# Edits to an antibody Fv against a Streptomyces helix-turn-helix protein

The starting design was an antibody Fv seated against helices and adjoining loops of a Streptomyces helix-turn-helix domain-containing protein. Binding was never measured; all structures and outcomes were computed predictions.

Target sequence: MSREDENSENEERTVEQLIAEAEALRKRPSAPAEDLPTPEERKRVRKAYGLTQDGLAKLLKVHRITVSAWERGQYDPTGKSRDDYLVLFAHMKKEIGEEGAEA

Starting design: VH: QVQLVQSGAEVKKPGASVKVSCKVSGYPFNGLYIHWVRQAPGKGLEWMGGFLPVLGIPIYAQKFQGRVTMTEDTSTDTAYMELSSLRSEDTAVYYCATEPVYDTDDGREDPWGRGTLVTVSS VL: QSALTQPPSASGSPGQSVTISCTGTSSDVEDYNYVSWYQQHPGKAPKLMIYEDSKRASGVPDRFSGSKSGNTASLTVSGLQAEDEADYYCSSTDENTDETVFGTGTKVTVL

In silico complex, binder last:
Amino acid sequence: MSREDENSENEERTVEQLIAEAEALRKRPSAPAEDLPTPEERKRVRKAYGLTQDGLAKLLKVHRITVSAWERGQYDPTGKSRDDYLVLFAHMKKEIGEEGAEA
Amino acid sequence: QVQLVQSGAEVKKPGASVKVSCKVSGYPFNGLYIHWVRQAPGKGLEWMGGFLPVLGIPIYAQKFQGRVTMTEDTSTDTAYMELSSLRSEDTAVYYCATEPVYDTDDGREDPWGRGTLVTVSS
Amino acid sequence: QSALTQPPSASGSPGQSVTISCTGTSSDVEDYNYVSWYQQHPGKAPKLMIYEDSKRASGVPDRFSGSKSGNTASLTVSGLQAEDEADYYCSSTDENTDETVFGTGTKVTVL
């Protein structure tokens, strides 16, 4: 999806996007941990983007303590939370000028 | 509506332990974050720790590290707080309190239990 | 250790307004996530009044309002009534320790 499509639609997900997300979840119930940024990078990028743990938790519909556990390396995001988190993380990294940078 | 029923008052001697229970009803137990807060007579609120059942994570206030254990029994939707090596300054009302893990459409109440008085005296 | 400082007391006559401050001691505003406010009458458990800085809990009258600016949160009680005489506590979470922190408490007296 192009940047212009994202801006012009500014709407709920399409059926095609829902199917794409379902296919990603089907492939990812045991996705390798190396797809995730390190706990230290999770915290650094969020703070650099300017989002509080409460703010991120609200977006992901989890408790703040869950986000804190991810950023301390106590747990990794899994299932739907993992997929949504990776989308948000990529966005945050792009906005702080690190698009394509290695974690 | 969430309801919290705490165990009854206790009198303990210094050096003993106390285990306070908090039975939760009217809301999914794994949908809540459970706080334990105490209040000594005439004093303010003091957070002791919290427990997130969905992840099984206890968070203990540094002041109570090594003396407090927070556990749960999902078969009875009951949270527990155990405080060991009791001293007279541990005399307080002990509260459990909840907050929802997920956003709700209808604002929050976040109820507290009525409190459990623990008296520590020689 | 983070601490939330409140004035020890505040007072007003019926119908007036009282504002209670809650100031963090951390050097980083991001360490102060959402602020909640609790009311406690003598011998009773605390009751949630405000959450997420400014949202009123269920059944709380609109004369209670919360706000946050920088490292300071405020609770304003307008149109004071006798039943508003109570202790008030702010609360937040320290991101560095994951501890919930209560403010030092403010006794509100209705004159």
């Amino acid at each position: 999806m192009s940047r212009e499509d994202e801006n012009s639609e500014n709407e709920e997900r399409t059926v095609e996007q829902l199917i794409a997300e379902a296919e990603a979840l089907r492939k990812r119930p045991s996705a390798p941990a190396e797809d995730l940024p390190t706990p230290e990078e999770r915290k650094r990028v969020r703070k650099a983007y300017g989002l509080t743990q409460d703010g991120l938790a609200k977006l992901l519909k989890v408790h703040r303590i869950t986000v804190s556990a991810w950023e301390r390396g106590q747990y990794d995001p899994t299932g739907k939370s993992r997929d949504d988190y990776l989308v948000l993380f990529a966005h945050m990294k792009k906005e702080i000028g690190e698009e394509g940078a290695e974690a | 509506q969430v309801q919290l029923v705490q165990s009854g008052a206790e009198v303990k001697k210094p050096g003993a332990s106390v285990k306070v229970s908090c039975k939760v009803s009217g809301y999914p137990f794994n949908g809540l974050y459970i706080h334990w807060v105490r209040q000594a007579p005439g004093k303010g609120l003091e957070w002791m720790g919290g427990f997130l059942p969905v992840l099984g994570i206890p968070i203990y206030a540094q002041k109570f590290q090594g003396r407090v254990t927070m556990t749960e029994d999902t078969s009875t939707d009951t949270a527990y707080m155990e405080l060991s090596s009791l001293r007279s300054e541990d005399t307080a009302v002990y509260y459990c309190a909840t907050e929802p893990v997920y956003d709700t459409d209808d604002g929050r109440e976040d109820p507290w239990g009525r409190g459990t008085l623990v008296t520590v005296s020689s | 250790q983070s601490a939330l400082t409140q004035p020890p007391s505040a007072s007003g006559s019926p119908g007036q307004s009282v504002t209670i401050s809650c100031t963090g001691t951390s050097s980083d505003v991001e360490d102060y996530n959402y602020v909640s406010w609790y009311q406690q009458h003598p011998g009773k458990a605390p009751k949630l009044m405000i959450y997420e800085d400014s949202k009123r809990a269920s059944g709380v009258p609109d004369r209670f309002s919360g706000s946050k600016s920088g490292n300071t949160a405020s609770l304003t009680v307008s149109g004071l009534q006798a039943e508003d005489e109570a202790d008030y506590y702010c609360s937040s979470t320290d991101e560095n320790t994951d501890e919930t922190v209560f403010g030092t408490g403010t006794k509100v007296t209705v004159l």

Numbering is sequential along each chain. Binder residues are marked VH or VL, and all others belong to the target.

VH Tyr33 and VH Leu52 lay against His63 and Ile65, and VH Glu99 hydrogen-bonded to His63. Elsewhere, acidic side chains met basic ones. VL Glu30 paired with Lys47, VL Glu95 with Arg46, and VL Asp98 with Arg64 and Arg72, while VL Glu52 and VH Asp103 shared Lys58.

## VH Pro100Asp

The complex bearing VH Pro100Asp was predicted to be about as tight as that of the starting design, the first incumbent. The CDR-H3 proline had only grazed His63, and aspartate found no lasting partner, so little seemed to depend on this side chain. The edit was not kept.

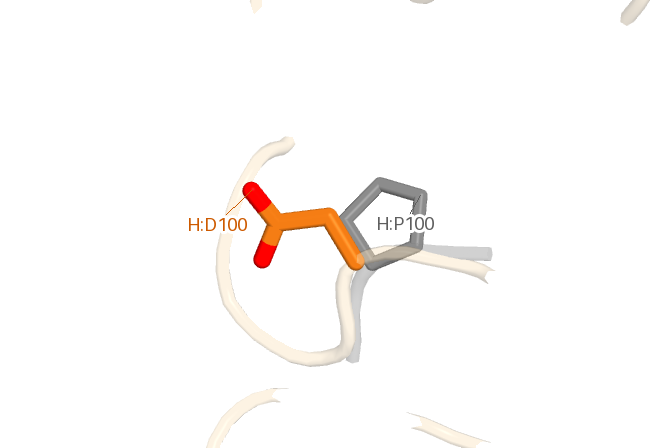
VH Pro100Asp, with the old side chain in gray and the new in orange; target residues, blue in close-ups, are too distant to appear here. Here and below, any dashes link polar atoms that lie close in one sampled model; only those that persist from model to model count as bonds in the text.

## VL Asn33Lys

In the presence of VL Asn33Lys, modelled binding appeared essentially unaffected, and the incumbent stayed. This CDR-L1 position traded contact with Asp54 for contact with Thr52 as the pose shifted. VL Glu95 gained a hydrogen bond to the Gln53 backbone while VH Ile59 left Ile65, changes that may have cancelled out.

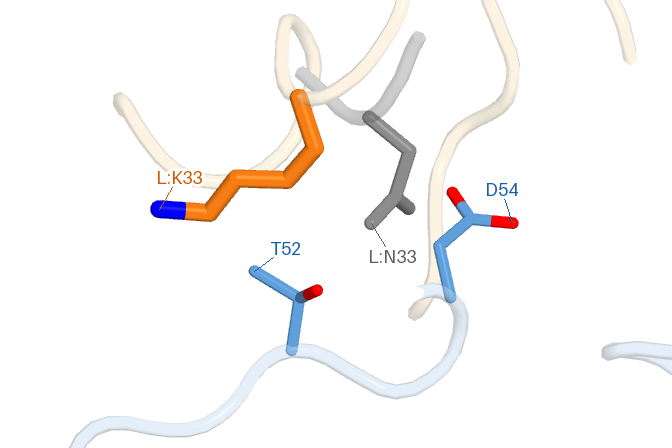
VL Asn33Lys with target Thr52 and Asp54.

## VH Glu99Asp

With VH Glu99Asp in place, the design roughly matched the incumbent in predicted binding and was set aside. The shorter CDR-H3 acid still hydrogen-bonded to His63 but no longer rested against it. New hydrogen bonds elsewhere may have offset losses that included the salt bridge from VL Glu30 to Lys47.

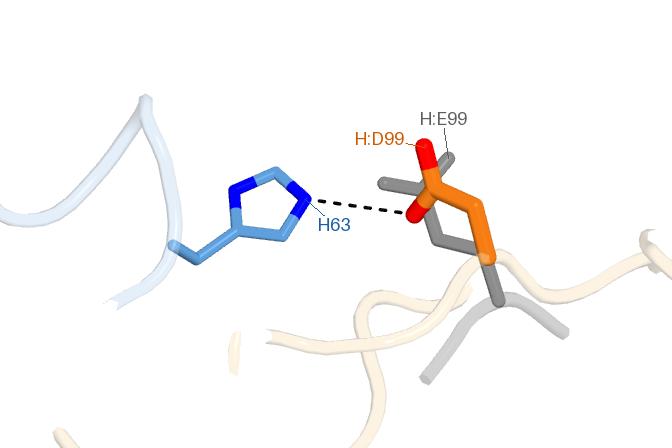
VH Glu99Asp with target His63.

## VH Val101Ala

Adding VH Val101Ala was expected to make little difference to binding, and the incumbent stood. In a shifted pose, valine's packing against His63 gave way to a hydrogen bond between backbones, and VH Tyr102 settled against Val62. The exchange seemed about even.

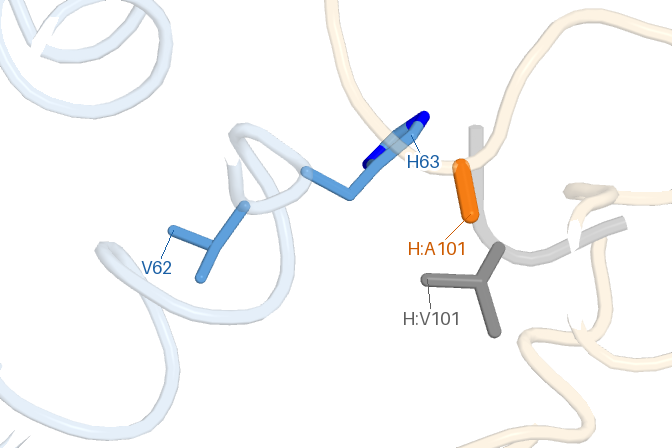
VH Val101Ala with target Val62 and His63.

## VL Asn33Glu

Against the incumbent, VL Asn33Glu was predicted to give a better binder, and it was carried forward. Asparagine had simply rested on Asp54. Glutamate hydrogen-bonded to the backbone of Gln53 and Asp54 and lay against both residues and Arg64.

Backbone amides near the start of a helix suit a carboxylate, which may explain why glutamate helped where lysine had not. The gain came despite the nearby negative charge of Asp54 and the loss of the bridge from VL Glu30 to Lys47. The VH domain also picked up contacts with target Ala22, Glu23 and Leu25.

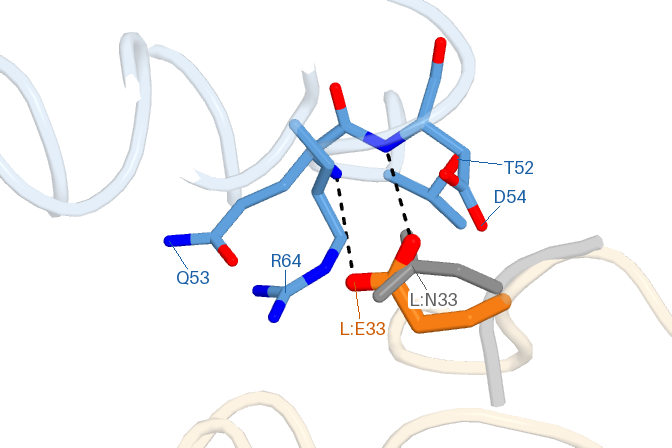
VL Asn33Glu with target Thr52, Gln53, Asp54 and Arg64.

## VL Tyr32Leu

The complex bearing VL Tyr32Leu was predicted to be tighter, and this design became the incumbent. Both side chains merely brushed Thr52, so direct contact did not explain the gain. The effect may have been indirect: VL Glu30 regained Lys47, and the backbones of VL Glu95 and VL Asn96 hydrogen-bonded to Arg72, although some VH contacts lapsed.

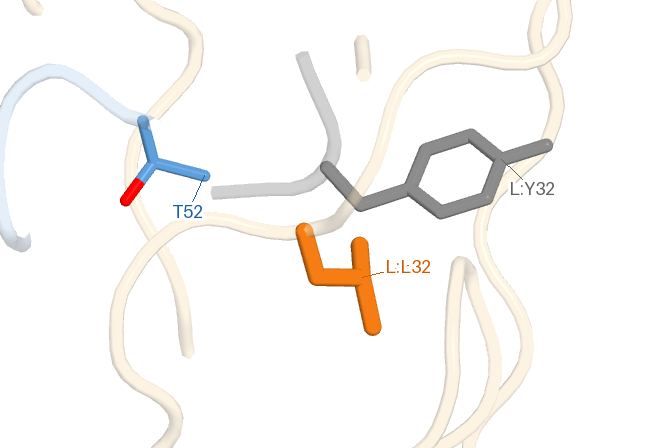
VL Tyr32Leu with target Thr52.

## VL Glu95Asp

In the presence of VL Glu95Asp, modelled binding appeared diminished, and the edit was dropped. In the incumbent, this CDR-L3 glutamate formed salt bridges with Lys43, Arg46 and Lys47 and lay against Gln53. Aspartate kept the bridges to Arg46 and Lys47 but held Lys43 only through a backbone hydrogen bond, and VL Asp98 lost its bridge to Arg64. The charge was unchanged, so the shorter reach was the probable cause.

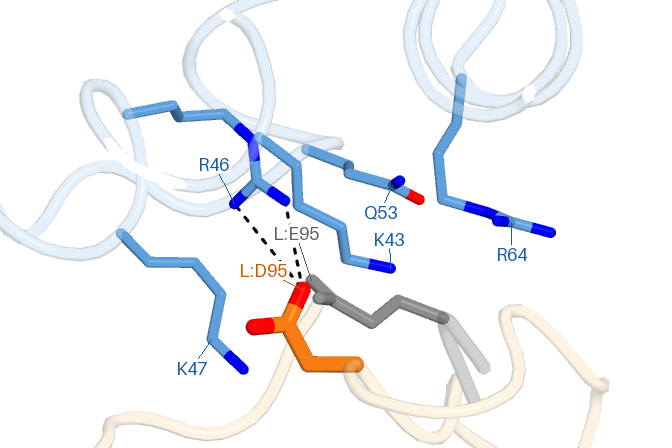
VL Glu95Asp with target Lys43, Arg46, Lys47, Gln53 and Arg64.

## VL Glu95Tyr

With VL Glu95Tyr in place, the design fell far short of the incumbent in predicted binding and was discarded. Tyrosine leaned on Lys47 but replaced none of glutamate's salt bridges, and VL Glu30 also lost its bridge to that lysine. A neutral ring apparently could not stand in for an acid at this basic patch.

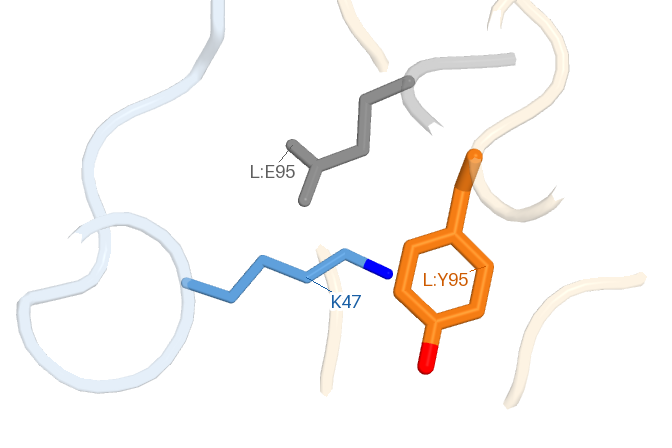
VL Glu95Tyr with target Lys47.

## VL Glu95Arg

Adding VL Glu95Arg was expected to make binding much weaker, so glutamate stayed. Arginine only skimmed Lys43 and Thr52, and the bridges to Lys43, Arg46 and Lys47 disappeared. Repulsion may have contributed, but neutral tyrosine had also fared badly, pointing to the missing carboxylate as the shared cause.

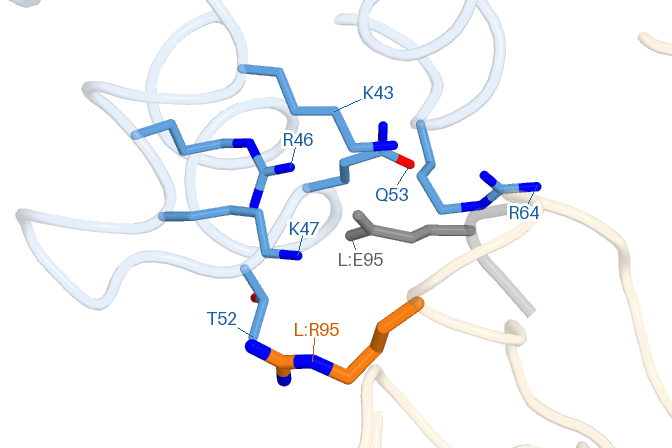
VL Glu95Arg with target residues including Lys43, Arg46, Lys47 and Thr52.

## VH Pro28Met

Against the incumbent, VH Pro28Met was predicted to leave binding about the same, and it was not retained. The CDR-H1 proline had rested on Val15, whereas methionine made no persistent contact. As the pose moved, VH Leu55 gained packing against Ile65 and Tyr75 while VH Tyr33 left Ile65, suggesting that contacts were mostly redistributed.

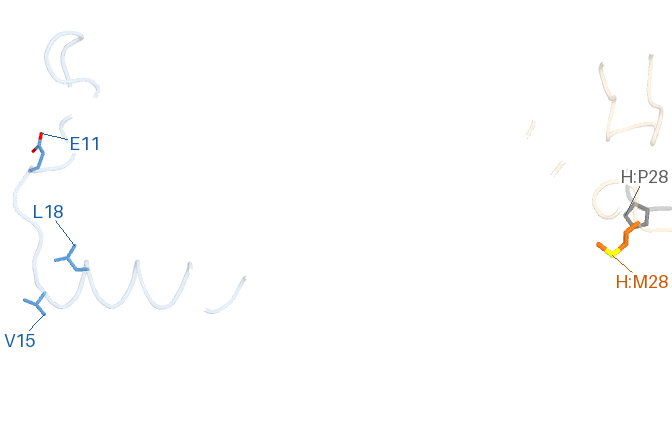
VH Pro28Met with target Glu11, Val15 and Leu18.

## VL Thr93Ser

The complex bearing VL Thr93Ser was computed to be tighter, making this design the incumbent. Threonine in CDR-L3 had lain against Arg64; serine kept that contact and added a hydrogen bond to it. Removing the methyl group may have let the hydroxyl turn more readily toward the arginine.

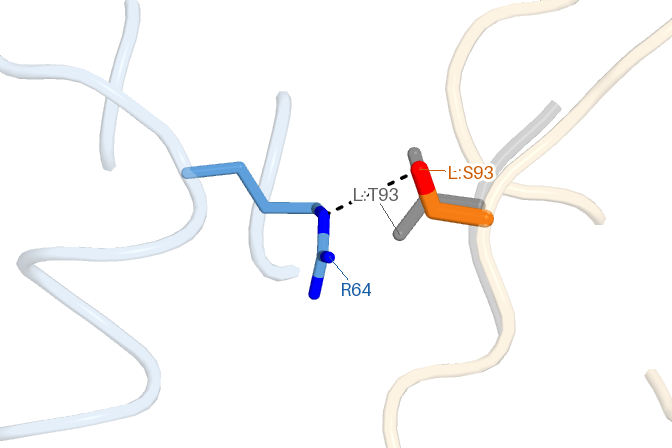
VL Thr93Ser with target Arg64.

## VH Tyr102Lys

In the presence of VH Tyr102Lys, predicted binding appeared reduced, and the incumbent stood. The CDR-H3 tyrosine had touched Lys61 in the starting design but by now had no stable partner, and lysine found none either. Local contacts therefore did not explain the loss. It may have reflected a shift in pose that broke the backbone hydrogen bonds from VL Glu95 and VL Asn96 to Arg72.

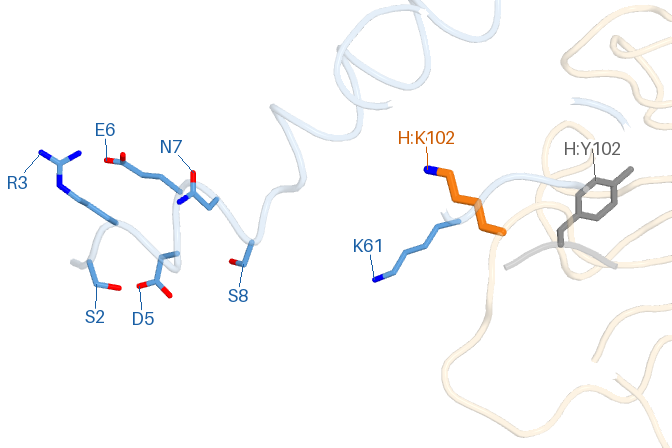
VH Tyr102Lys with target residues including Arg3, Asp5, Glu6 and Lys61.

## VL Glu52Asp

With VL Glu52Asp in place, the design was predicted to underperform the incumbent and was dropped. Both acids bridged from CDR-L2 to Lys58, so that pairing did not account for the result. VL Tyr34 gained contact with Lys58 while VH Ile59 lost Ile65, perhaps reflecting a costly adjustment to the shorter side chain.

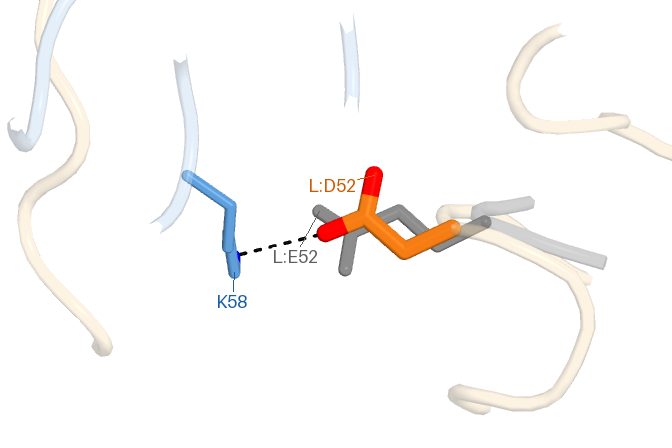
VL Glu52Asp with target Lys58.

## VH Gly31His

Adding VH Gly31His was expected to make no appreciable difference to binding, and glycine was kept. The pose moved, but neither residue engaged the target consistently, suggesting that this CDR-H1 position was peripheral.

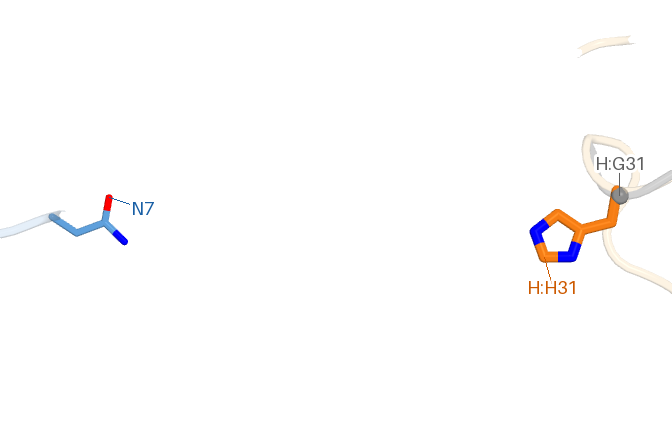
VH Gly31His with target Asn7.

## VH Leu52Phe

Against the incumbent, VH Leu52Phe was predicted to yield a better binder, and it was adopted. By this stage the CDR-H2 leucine lay only against Ile65, whereas phenylalanine covered His63 as well. The broader aromatic side chain probably spanned the two residues more effectively.

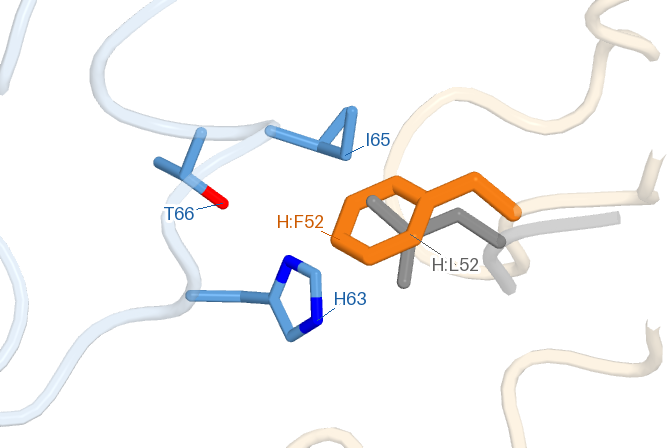
VH Leu52Phe with target His63, Ile65 and Thr66.

## VH Leu52Phe + VL Tyr32Leu + VL Asn33Glu + VL Thr93Ser

The best design carried these four edits. It was predicted to bind far better than the starting design, and its interface was modelled with confidence.

Final design: VH: QVQLVQSGAEVKKPGASVKVSCKVSGYPFNGLYIHWVRQAPGKGLEWMGGFFPVLGIPIYAQKFQGRVTMTEDTSTDTAYMELSSLRSEDTAVYYCATEPVYDTDDGREDPWGRGTLVTVSS VL: QSALTQPPSASGSPGQSVTISCTGTSSDVEDLEYVSWYQQHPGKAPKLMIYEDSKRASGVPDRFSGSKSGNTASLTVSGLQAEDEADYYCSSSDENTDETVFGTGTKVTVL

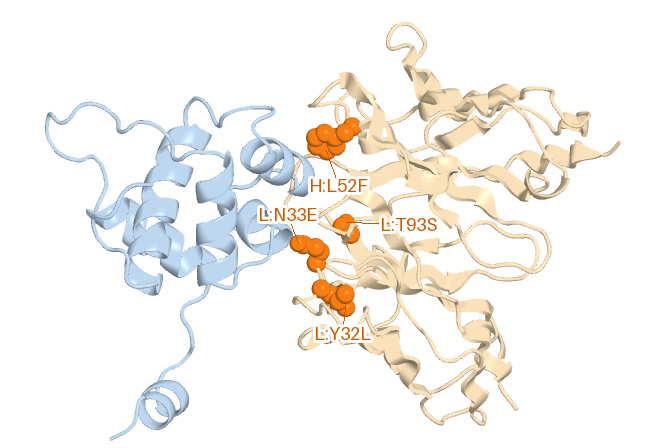
The final complex, with the target in pale blue, the binder in pale orange and the side chains that differ from the start as orange spheres.

## What the predictions favored

The predictions favored acids with enough reach to meet the target's basic residues. VL Glu95, facing Lys43, Arg46 and Lys47, was the most sensitive position tested, and glutamate was also preferred to aspartate at VL 52, opposite Lys58. VL Glu30, VL Asp98 and VH Asp103 supplied further salt bridges but were never varied. Glutamate at VL 33 suited the backbone of Gln53 and Asp54, serine at VL 93 suited Arg64, and leucine at VL 32 seemed to help indirectly.

Around His63 and Ile65, the models favored an aromatic ring at VH 52, alongside packing from VH Tyr33 and VH Ile59, and accepted either acid at VH 99. The edits tried at VH 28, VH 31, VH 100 and VH 101 made little predicted difference. The changes to avoid were lysine at VH 102, a shorter acid at VL 52 or VL 95 and, above all, loss of the negative charge at VL 95.